# Reading a nanobody interface on a LON substrate-binding domain

The starting design is a 118-residue nanobody that sits across loops, strands and a helix of its target, a LON peptidase substrate-binding domain-containing protein from Nitrobacteraceae. Every structure and binding effect here, however plausible, is computed rather than measured.

Target sequence: MPINAEYRGPGDLPEVIPVFPLPGALLLPRGQMPLNIFEPRYLSLVDDSLRDGHRLIGMIQPDFSHSRDEAKPALFRVGCVGRITQLAEAGDGRYILELTGISRFKVIEELTVLTAYRQCKVDYFPYLDDFTARK

Starting nanobody: QVQLQESGGGLVQAGGSLRLSCAASGTSIKFYYMGWYRQAPGKERELVAGIASDGYASYADSVKSRFTISRDNAKNTVYLQMNSLKPEDTAVYYCAAYKSPISSDQYWGQGTQVTVSS

This is the structural model for those sequences.
Amino acid sequence: MPINAEYRGPGDLPEVIPVFPLPGALLLPRGQMPLNIFEPRYLSLVDDSLRDGHRLIGMIQPDFSHSRDEAKPALFRVGCVGRITQLAEAGDGRYILELTGISRFKVIEELTVLTAYRQCKVDYFPYLDDFTARK
Amino acid sequence: QVQLQESGGGLVQAGGSLRLSCAASGTSIKFYYMGWYRQAPGKERELVAGIASDGYASYADSVKSRFTISRDNAKNTVYLQMNSLKPEDTAVYYCAAYKSPISSDQYWGQGTQVTVSS
Repeated sequence: MPINAEYRGPGDLPEVIPVFPLPGALLLPRGQMPLNIFEPRYLSLVDDSLRDGHRLIGMIQPDFSHSRDEAKPALFRVGCVGRITQLAEAGDGRYILELTGISRFKVIEELTVLTAYRQCKVDYFPYLDDFTARK
Repeated sequence: QVQLQESGGGLVQAGGSLRLSCAASGTSIKFYYMGWYRQAPGKERELVAGIASDGYASYADSVKSRFTISRDNAKNTVYLQMNSLKPEDTAVYYCAAYKSPISSDQYWGQGTQVTVSS
């Protein structure tokens, strides 16, 4: 089943998503991105997404121009949400997974959370065309 | 081309301390996730402590408050300070470097033995 058959609009996506700030990683709608997950905070993100979430990860760039000396860099305002479409456990506790991009999002606000990974309230409506089957 | 070399292992009595070092060559570790892993006989290799390029450190529950990971980017070296050692900490300790989740680049040292006697 193609990804756009499952996700037809913003109403099919949650308003709050976990985010993975990753320099140089650009996820595009319907694009595929393999990831090697080795940091415990992001292992927890994946575990939580599989258990209680929607198998979704918001990929976003950190913005070092506003937080160069901070342990928690600012986020760019635009990212792309992807679905975990393949997942394998490596023998050393890592995950090797594939994200399939669904839609870009604009960050509305970053939430104060107890998880080691960050979470954001997001808006998909600026990017409605991302839900349209291409070609 | 990238090499990691562990040192500082050895035999120590329970309650003692050791400091492991991991010297890197062939690349700068400044932008790498650096981790210490251990493997006891008959067990799977497990993450003990890791430190991201942004300084975020994480620890296995079994070593929290006893172990401290740190990095010295100027010396291209990562350290694991191990205090209050227990016989259960006996293992081969490996240093690992992961460049990025979007890269397949990962590097492992040859390991250093830590043996904690009761």

Residues are numbered sequentially along each chain, without an antibody scheme. The binder's Tyr33, in CDR1, lies against the target's Phe38 and Glu39. Framework Leu47 and CDR2's Ser58 rest on the target's Pro40, while the binder's Asp54 forms a salt bridge with the target's Arg41 and Tyr56 leans on that arginine.

In CDR3, Tyr98 contacts the target's Phe38 and hydrogen-bonds to its Arg94. The binder's Pro101 nestles against the target's Phe20, Leu22 and Phe38, with a backbone hydrogen bond to Asn36, and neighbouring Ile102 touches the target's Ala25.

Each mutant is compared with the parent sequence, meaning the best design so far.

## Around the target's Pro40 and Arg41

Is Y56F/S100L a gain or a loss for binding?

Prediction: a large loss. The binder's Tyr56 lies on the target's Arg41, and Ser100 only grazes the target's Leu22 and Phe38. With one hydroxyl gone and a bulkier side chain in CDR3, no reliable pose emerges, so contacts cannot tell us which replacement matters.

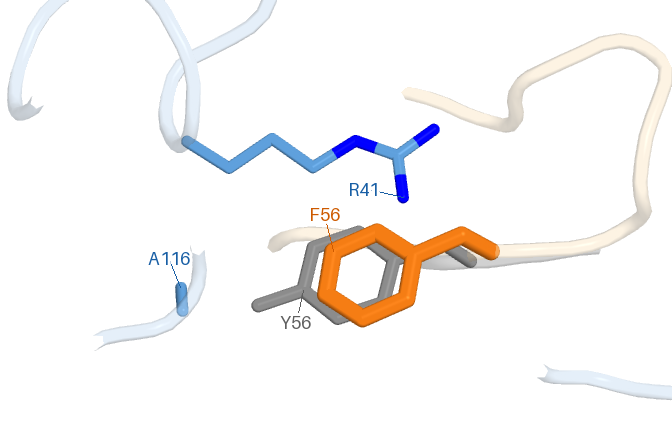
Y56F near the target's Arg41 and Ala116, with the old side chain gray, the new one orange and target residues blue. Dashes in these pictures mark polar contacts in a single prediction; the text counts only contacts that most of the models share.

If you try Y56L/P101F/S103N, what do you anticipate?

Prediction: a steep decline, with no trustworthy pose. The binder gives up the ring against the target's Arg41 and the compact proline against its Phe20, Leu22 and Phe38. Ser103 only brushes the target's Asn36, so the other two replacements are likelier suspects.

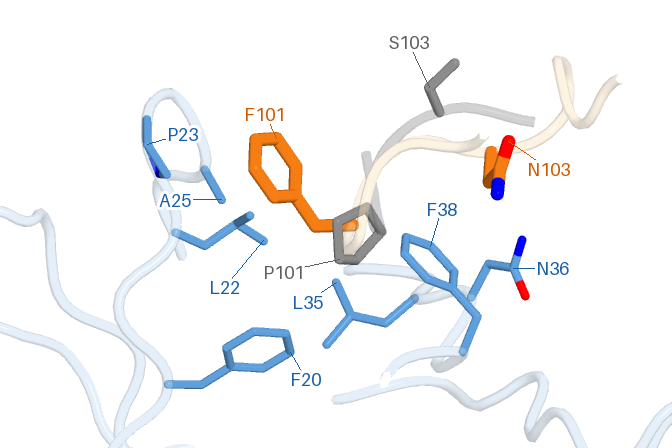
P101F/S103N laid onto the parent's pose, near the target's Phe20, Leu22, Asn36 and Phe38.

Does Y33K/Y56R leave affinity intact?

Prediction: no, it drops sharply, and the binder finds no dependable placement. Lysine might seem a partner for the target's Glu39, but it removes a ring from against Phe38. The new arginine may also be repelled by the target's Arg41.

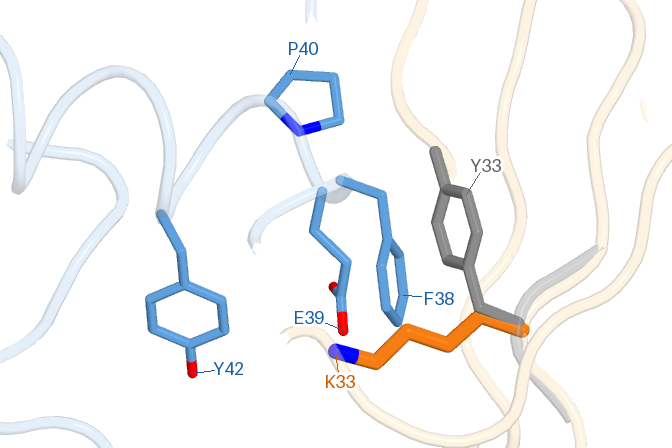
Y33K laid onto the parent's pose, beside the target's Phe38, Glu39 and Pro40.

Would you call Y33I/S58F a gain or a loss?

Prediction: a heavy loss, without a credible pose. Branched isoleucine may cover the target's Phe38 and Glu39 less well than a flat ring, and phenylalanine may be too large where serine meets its Pro40.

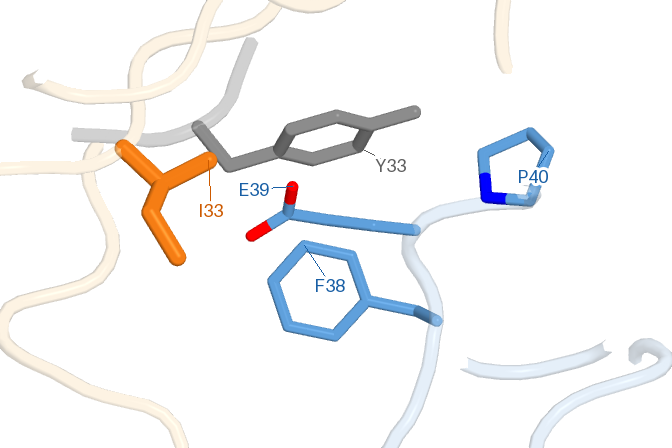
Y33I beside the target's Phe38, Glu39 and Pro40.

## The hydrophobic patch around the target's Phe38

What do you expect from S100E/P101H/Q106E?

Prediction: a large decline. The binder's His101 keeps proline's contacts, adds the target's Ile37 and Glu39, and makes new hydrogen bonds. Glu106 turns a faint contact with the target's Arg94 into a salt bridge, while Glu100 just skims its Phe38. These contacts do not explain the result, though placing polar groups against a greasy patch may be costly.

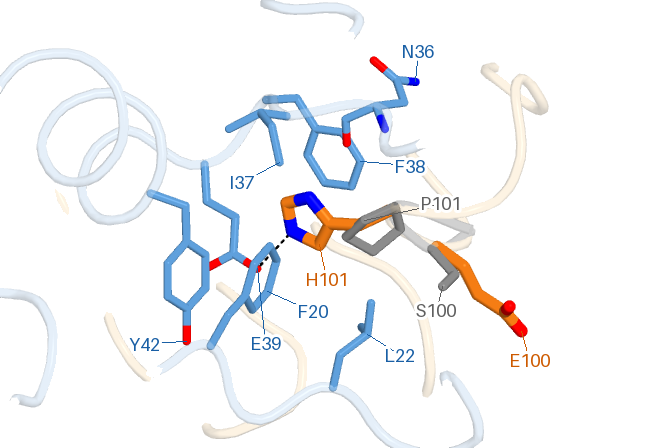
S100E/P101H near the target's Phe20, Leu22, Asn36, Phe38 and Glu39.

Does affinity survive P101L/I102P?

Prediction: no, it falls steeply. The pose shifts, and the binder's Leu101 settles on the target's Leu22, Ala25, Met33 and Leu35, without the backbone bond to Asn36. Pro102 finds no lasting contact. The binder's Ser58 also leaves the target's Pro40, and Tyr98 stops packing on its Arg94. Moving the proline along probably reshapes the loop.

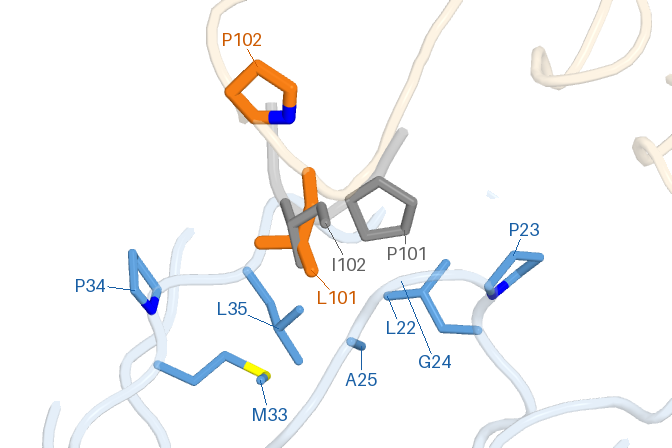
P101L/I102P near the target's Leu22, Ala25, Met33 and Leu35.

Gain or loss: how do you judge Y33F/Y56T/S58N?

Prediction: a large loss, with the pose left uncertain. Phenylalanine retains a ring for the target's Phe38 and Glu39, but threonine offers its Arg41 much less surface, and asparagine puts an amide by its Pro40. We cannot assign blame among the three.

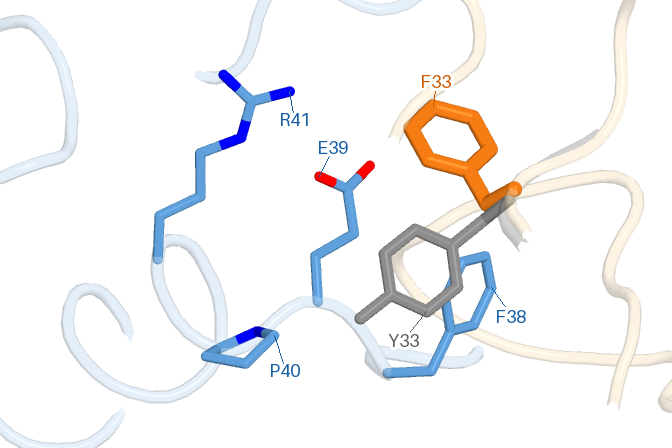
Y33F laid onto the parent's pose, beside the target's Phe38, Glu39, Pro40 and Arg41.

Suppose you try Y33K/P101M. What happens?

Prediction: a severe decline, and no convincing pose. Both rings being replaced lie against the target's Phe38. Methionine is hydrophobic, but cannot restrain the backbone as proline does, and lysine brings charge to the same patch.

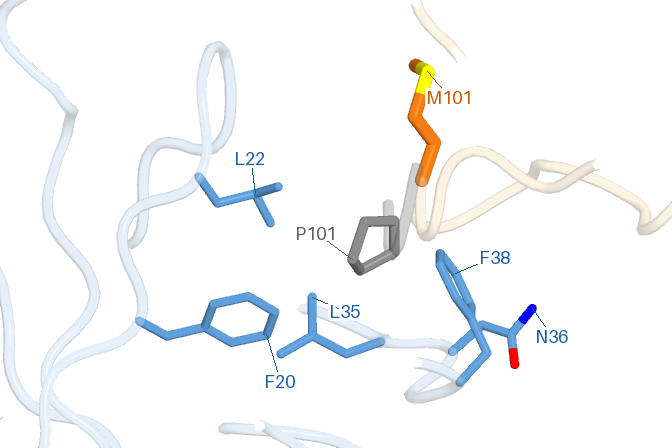
P101M laid onto the parent's pose, near the target's Phe20, Leu22, Asn36 and Phe38.

## The target's Ala25 loop and Arg94 strand

Does S28T/I102L leave affinity where it is?

Prediction: no, affinity increases. Where the binder's Ile102 touches only the target's Ala25, leucine also reaches Leu22 and Met33, and the binder's Ser103 gains a hydrogen bond involving backbone with the target's Asn36. Position 28 has no stable contact either way. Leucine branches farther from the backbone and plausibly fits better, although it is not tested alone. This mutant becomes the parent sequence.

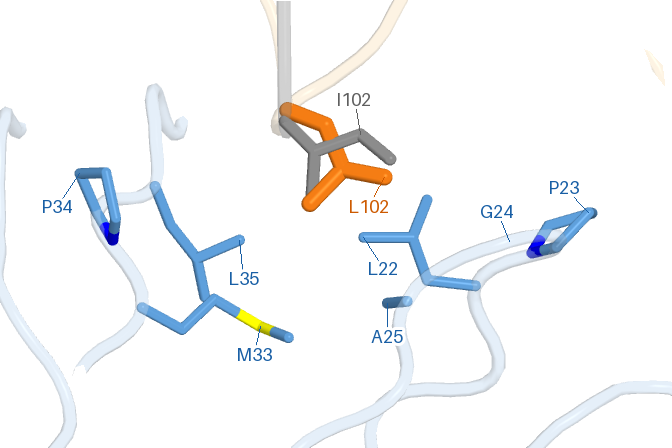
I102L near the target's Leu22, Ala25 and Met33.

Is Y98L/Q106E a gain or a loss, in your view?

Prediction: a gain. The binder's Leu98 keeps the target's Phe38 but lets go of Arg94, which now forms a salt bridge with Glu106 in place of glutamine's glancing touch. Framework Arg45 pairs with the target's Asp92, although it also nears the like-charged Arg94, and the binder's Ser103 loses its new hydrogen bond. The charge pairing may outweigh these costs. Both replacements are carried forward.

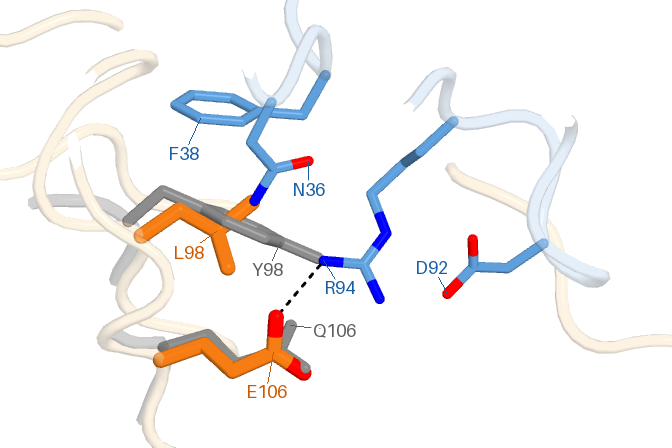
Y98L/Q106E near the target's Phe38, Asp92 and Arg94.

What outcome would you anticipate for Y33I/L102N/E106D?

Prediction: a large decline, with no reliable placement. The ring against the target's Phe38 goes, and a polar amide replaces the leucine lying on its Leu22, Gly24, Ala25 and Met33. Aspartate keeps the charge but may be too short for the target's Arg94.

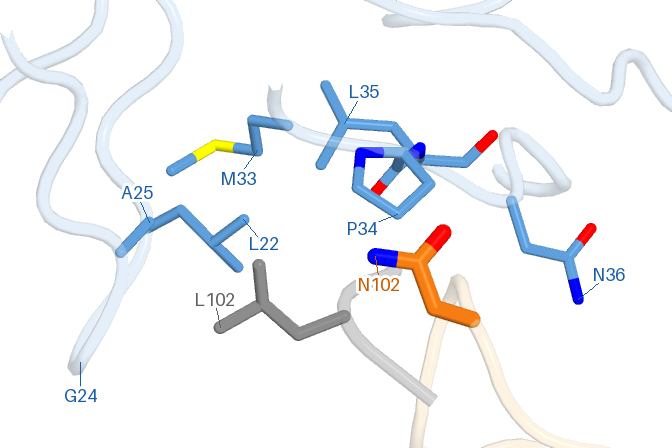
L102N laid onto the parent's pose, near the target's Leu22, Gly24, Ala25 and Met33.

Is affinity unchanged by K30R/Y33F/L98F?

Prediction: no, it rises. The binder's Phe33 adds the target's Pro40 to Phe38 and Glu39, while Phe98 spans the target's Phe38 and Arg94, where leucine reaches only the former. Framework Tyr37 comes to rest on the target's Asp92. Position 30 makes no lasting contact before or after. Broader packing by the rings is a reasonable inference, and all three replacements enter the parent sequence.

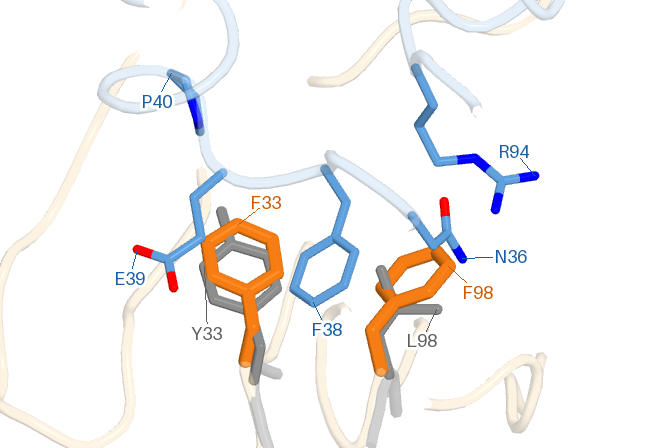
Y33F/L98F near the target's Phe38, Glu39, Pro40 and Arg94.

## Across the face from the target's Leu22 to Arg41

Do you take F33V/S58L for a gain or a loss?

Prediction: a large loss. The binder's Val33 still meets the target's Phe38 and Glu39 but no longer reaches Pro40. Leu58 touches that proline as serine does, yet framework Leu47 loses it. A smaller residue on one side and a larger one on the other seem to spoil the fit around it.

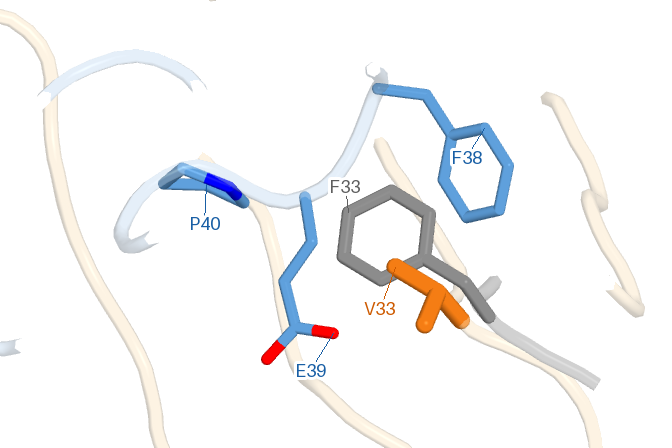
F33V beside the target's Phe38, Glu39 and Pro40.

If you try S58G/L102F, where does binding go?

Prediction: sharply down. The binder's Gly58 hardly reaches the target's Pro40. Phe102 keeps the target's Leu22, Ala25 and Met33 and trades Gly24 for Leu35, but the pose moves. The larger ring may displace the binder just as its hold on Pro40 loosens.

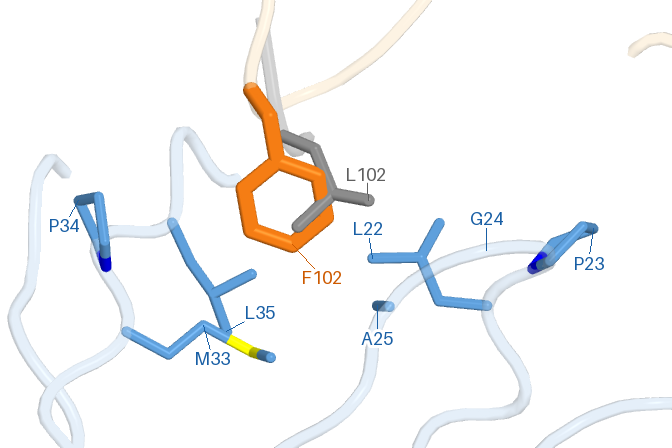
L102F near the target's Leu22, Ala25, Met33 and Leu35.

Does F33N/L102Y preserve affinity?

Prediction: no, it drops greatly, and no pose is dependable. Asparagine probably cannot match the ring's coverage of the target's Phe38, Glu39 and Pro40, while tyrosine brings bulk and a hydroxyl to its Leu22 and Met33.

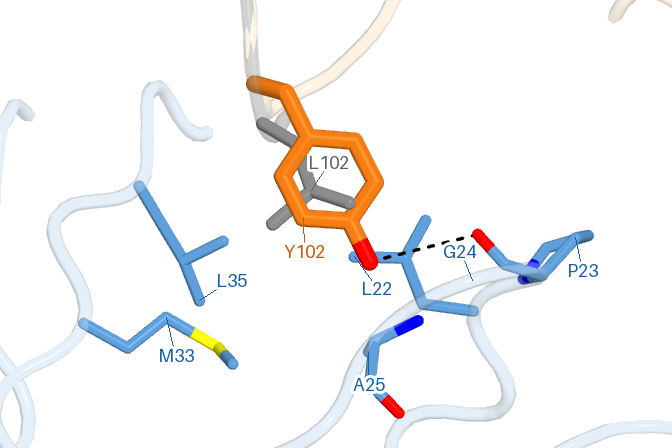
L102Y near the target's Leu22, Ala25 and Met33.

Which is S100A/P101N, a gain or a loss?

Prediction: a loss. The pose shifts so that the binder's Ala100 takes over some of proline's role, lying on the target's Leu22 and Phe38 and bonding to the Asn36 backbone. Asn101 has no stable partner. The binder's Phe33 loses the target's Pro40, and Leu102 loses its Leu22 and Ala25. Proline thus appears to help position the residues around it.

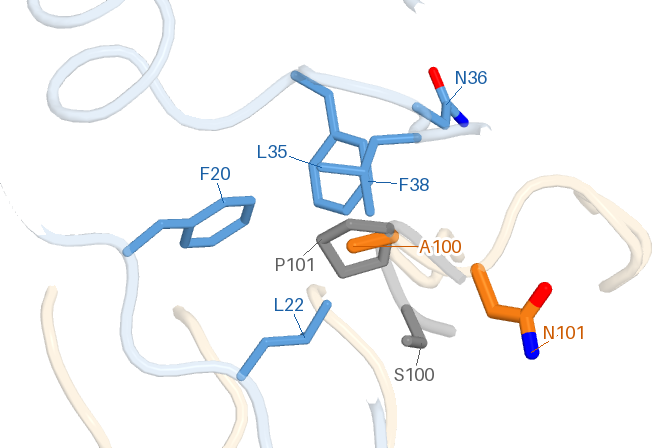
S100A/P101N near the target's Phe20, Leu22, Asn36 and Phe38.

What would you expect of Y56V/L102K?

Prediction: a decline. The binder's Val56 still touches the target's Arg41, so an aromatic ring is not required for that contact. Lys102 retains the target's Leu22 and Ala25 but loses Gly24 and Met33. Its carbon chain probably stands in for leucine only in part.

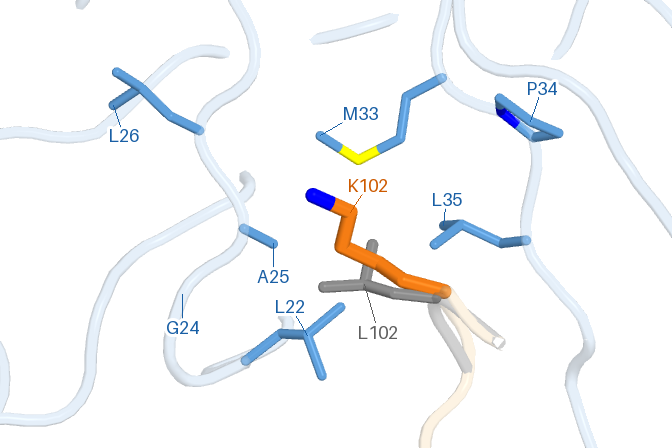
L102K near the target's Leu22, Gly24, Ala25 and Met33.

Does F33Y/F98Y leave affinity intact?

Prediction: no, affinity drops. This mutant adds just two hydroxyls. The binder's Tyr98 keeps its packing and gains a hydrogen bond to the target's Arg94, but Tyr33 loses the target's Pro40. The bond apparently does not repay the lost packing or the cost of drawing hydroxyls out of water, though we cannot separate the two positions.

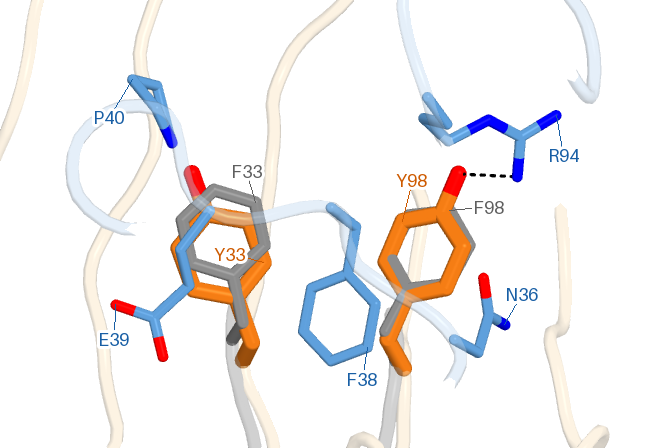
F33Y/F98Y near the target's Phe38, Glu39, Pro40 and Arg94.

## The whole interface

The best design carries S28T/K30R/Y33F/Y98F/I102L/Q106E. It is predicted to bind far better than the starting nanobody, with a confidently modelled interface.

Final sequence: QVQLQESGGGLVQAGGSLRLSCAASGTTIRFYFMGWYRQAPGKERELVAGIASDGYASYADSVKSRFTISRDNAKNTVYLQMNSLKPEDTAVYYCAAFKSPLSSDEYWGQGTQVTVSS

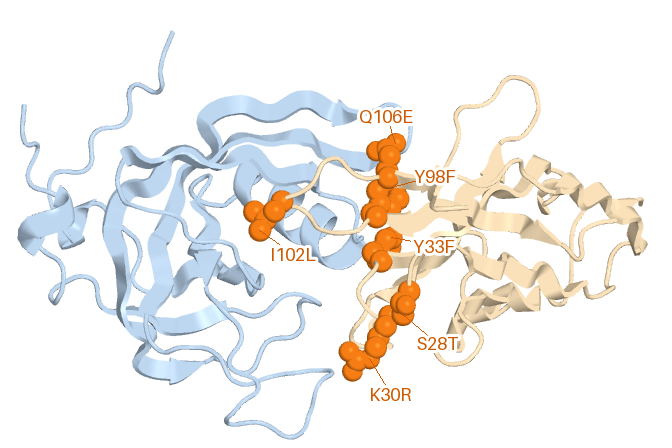
The whole final complex, with the target pale blue, the binder pale orange and side chains that differ from the start as orange spheres.

What does this target want from a binder? Since replacements always come in groups, preferences at single positions remain inferences.

At the centre, the predictions favor phenylalanines at binder positions 33 and 98, both against the target's Phe38, with one extending to Pro40 and the other to Arg94. They favor proline at 101, on the target's Phe20, Leu22 and Phe38 with a backbone bond to Asn36, and leucine at 102 for its Leu22, Gly24, Ala25 and Met33.

Around that core, they favor complementary charges: the binder's Asp54 with the target's Arg41, Glu106 with its Arg94, and framework Arg45 with its Asp92. They also favor keeping the binder's Tyr56 on the arginine at target position 41, and Leu47 and small Ser58 on the target's Pro40. Binder positions 28 and 30 show no direct role.

The predictions weigh against non-aromatic residues at 33, losing the proline at 101, aromatic or polar residues at 102, and bulk or glycine at 58. Extra hydrogen bonds alone do not ensure better predicted binding; close hydrophobic fit bordered by matched charges is the favored arrangement.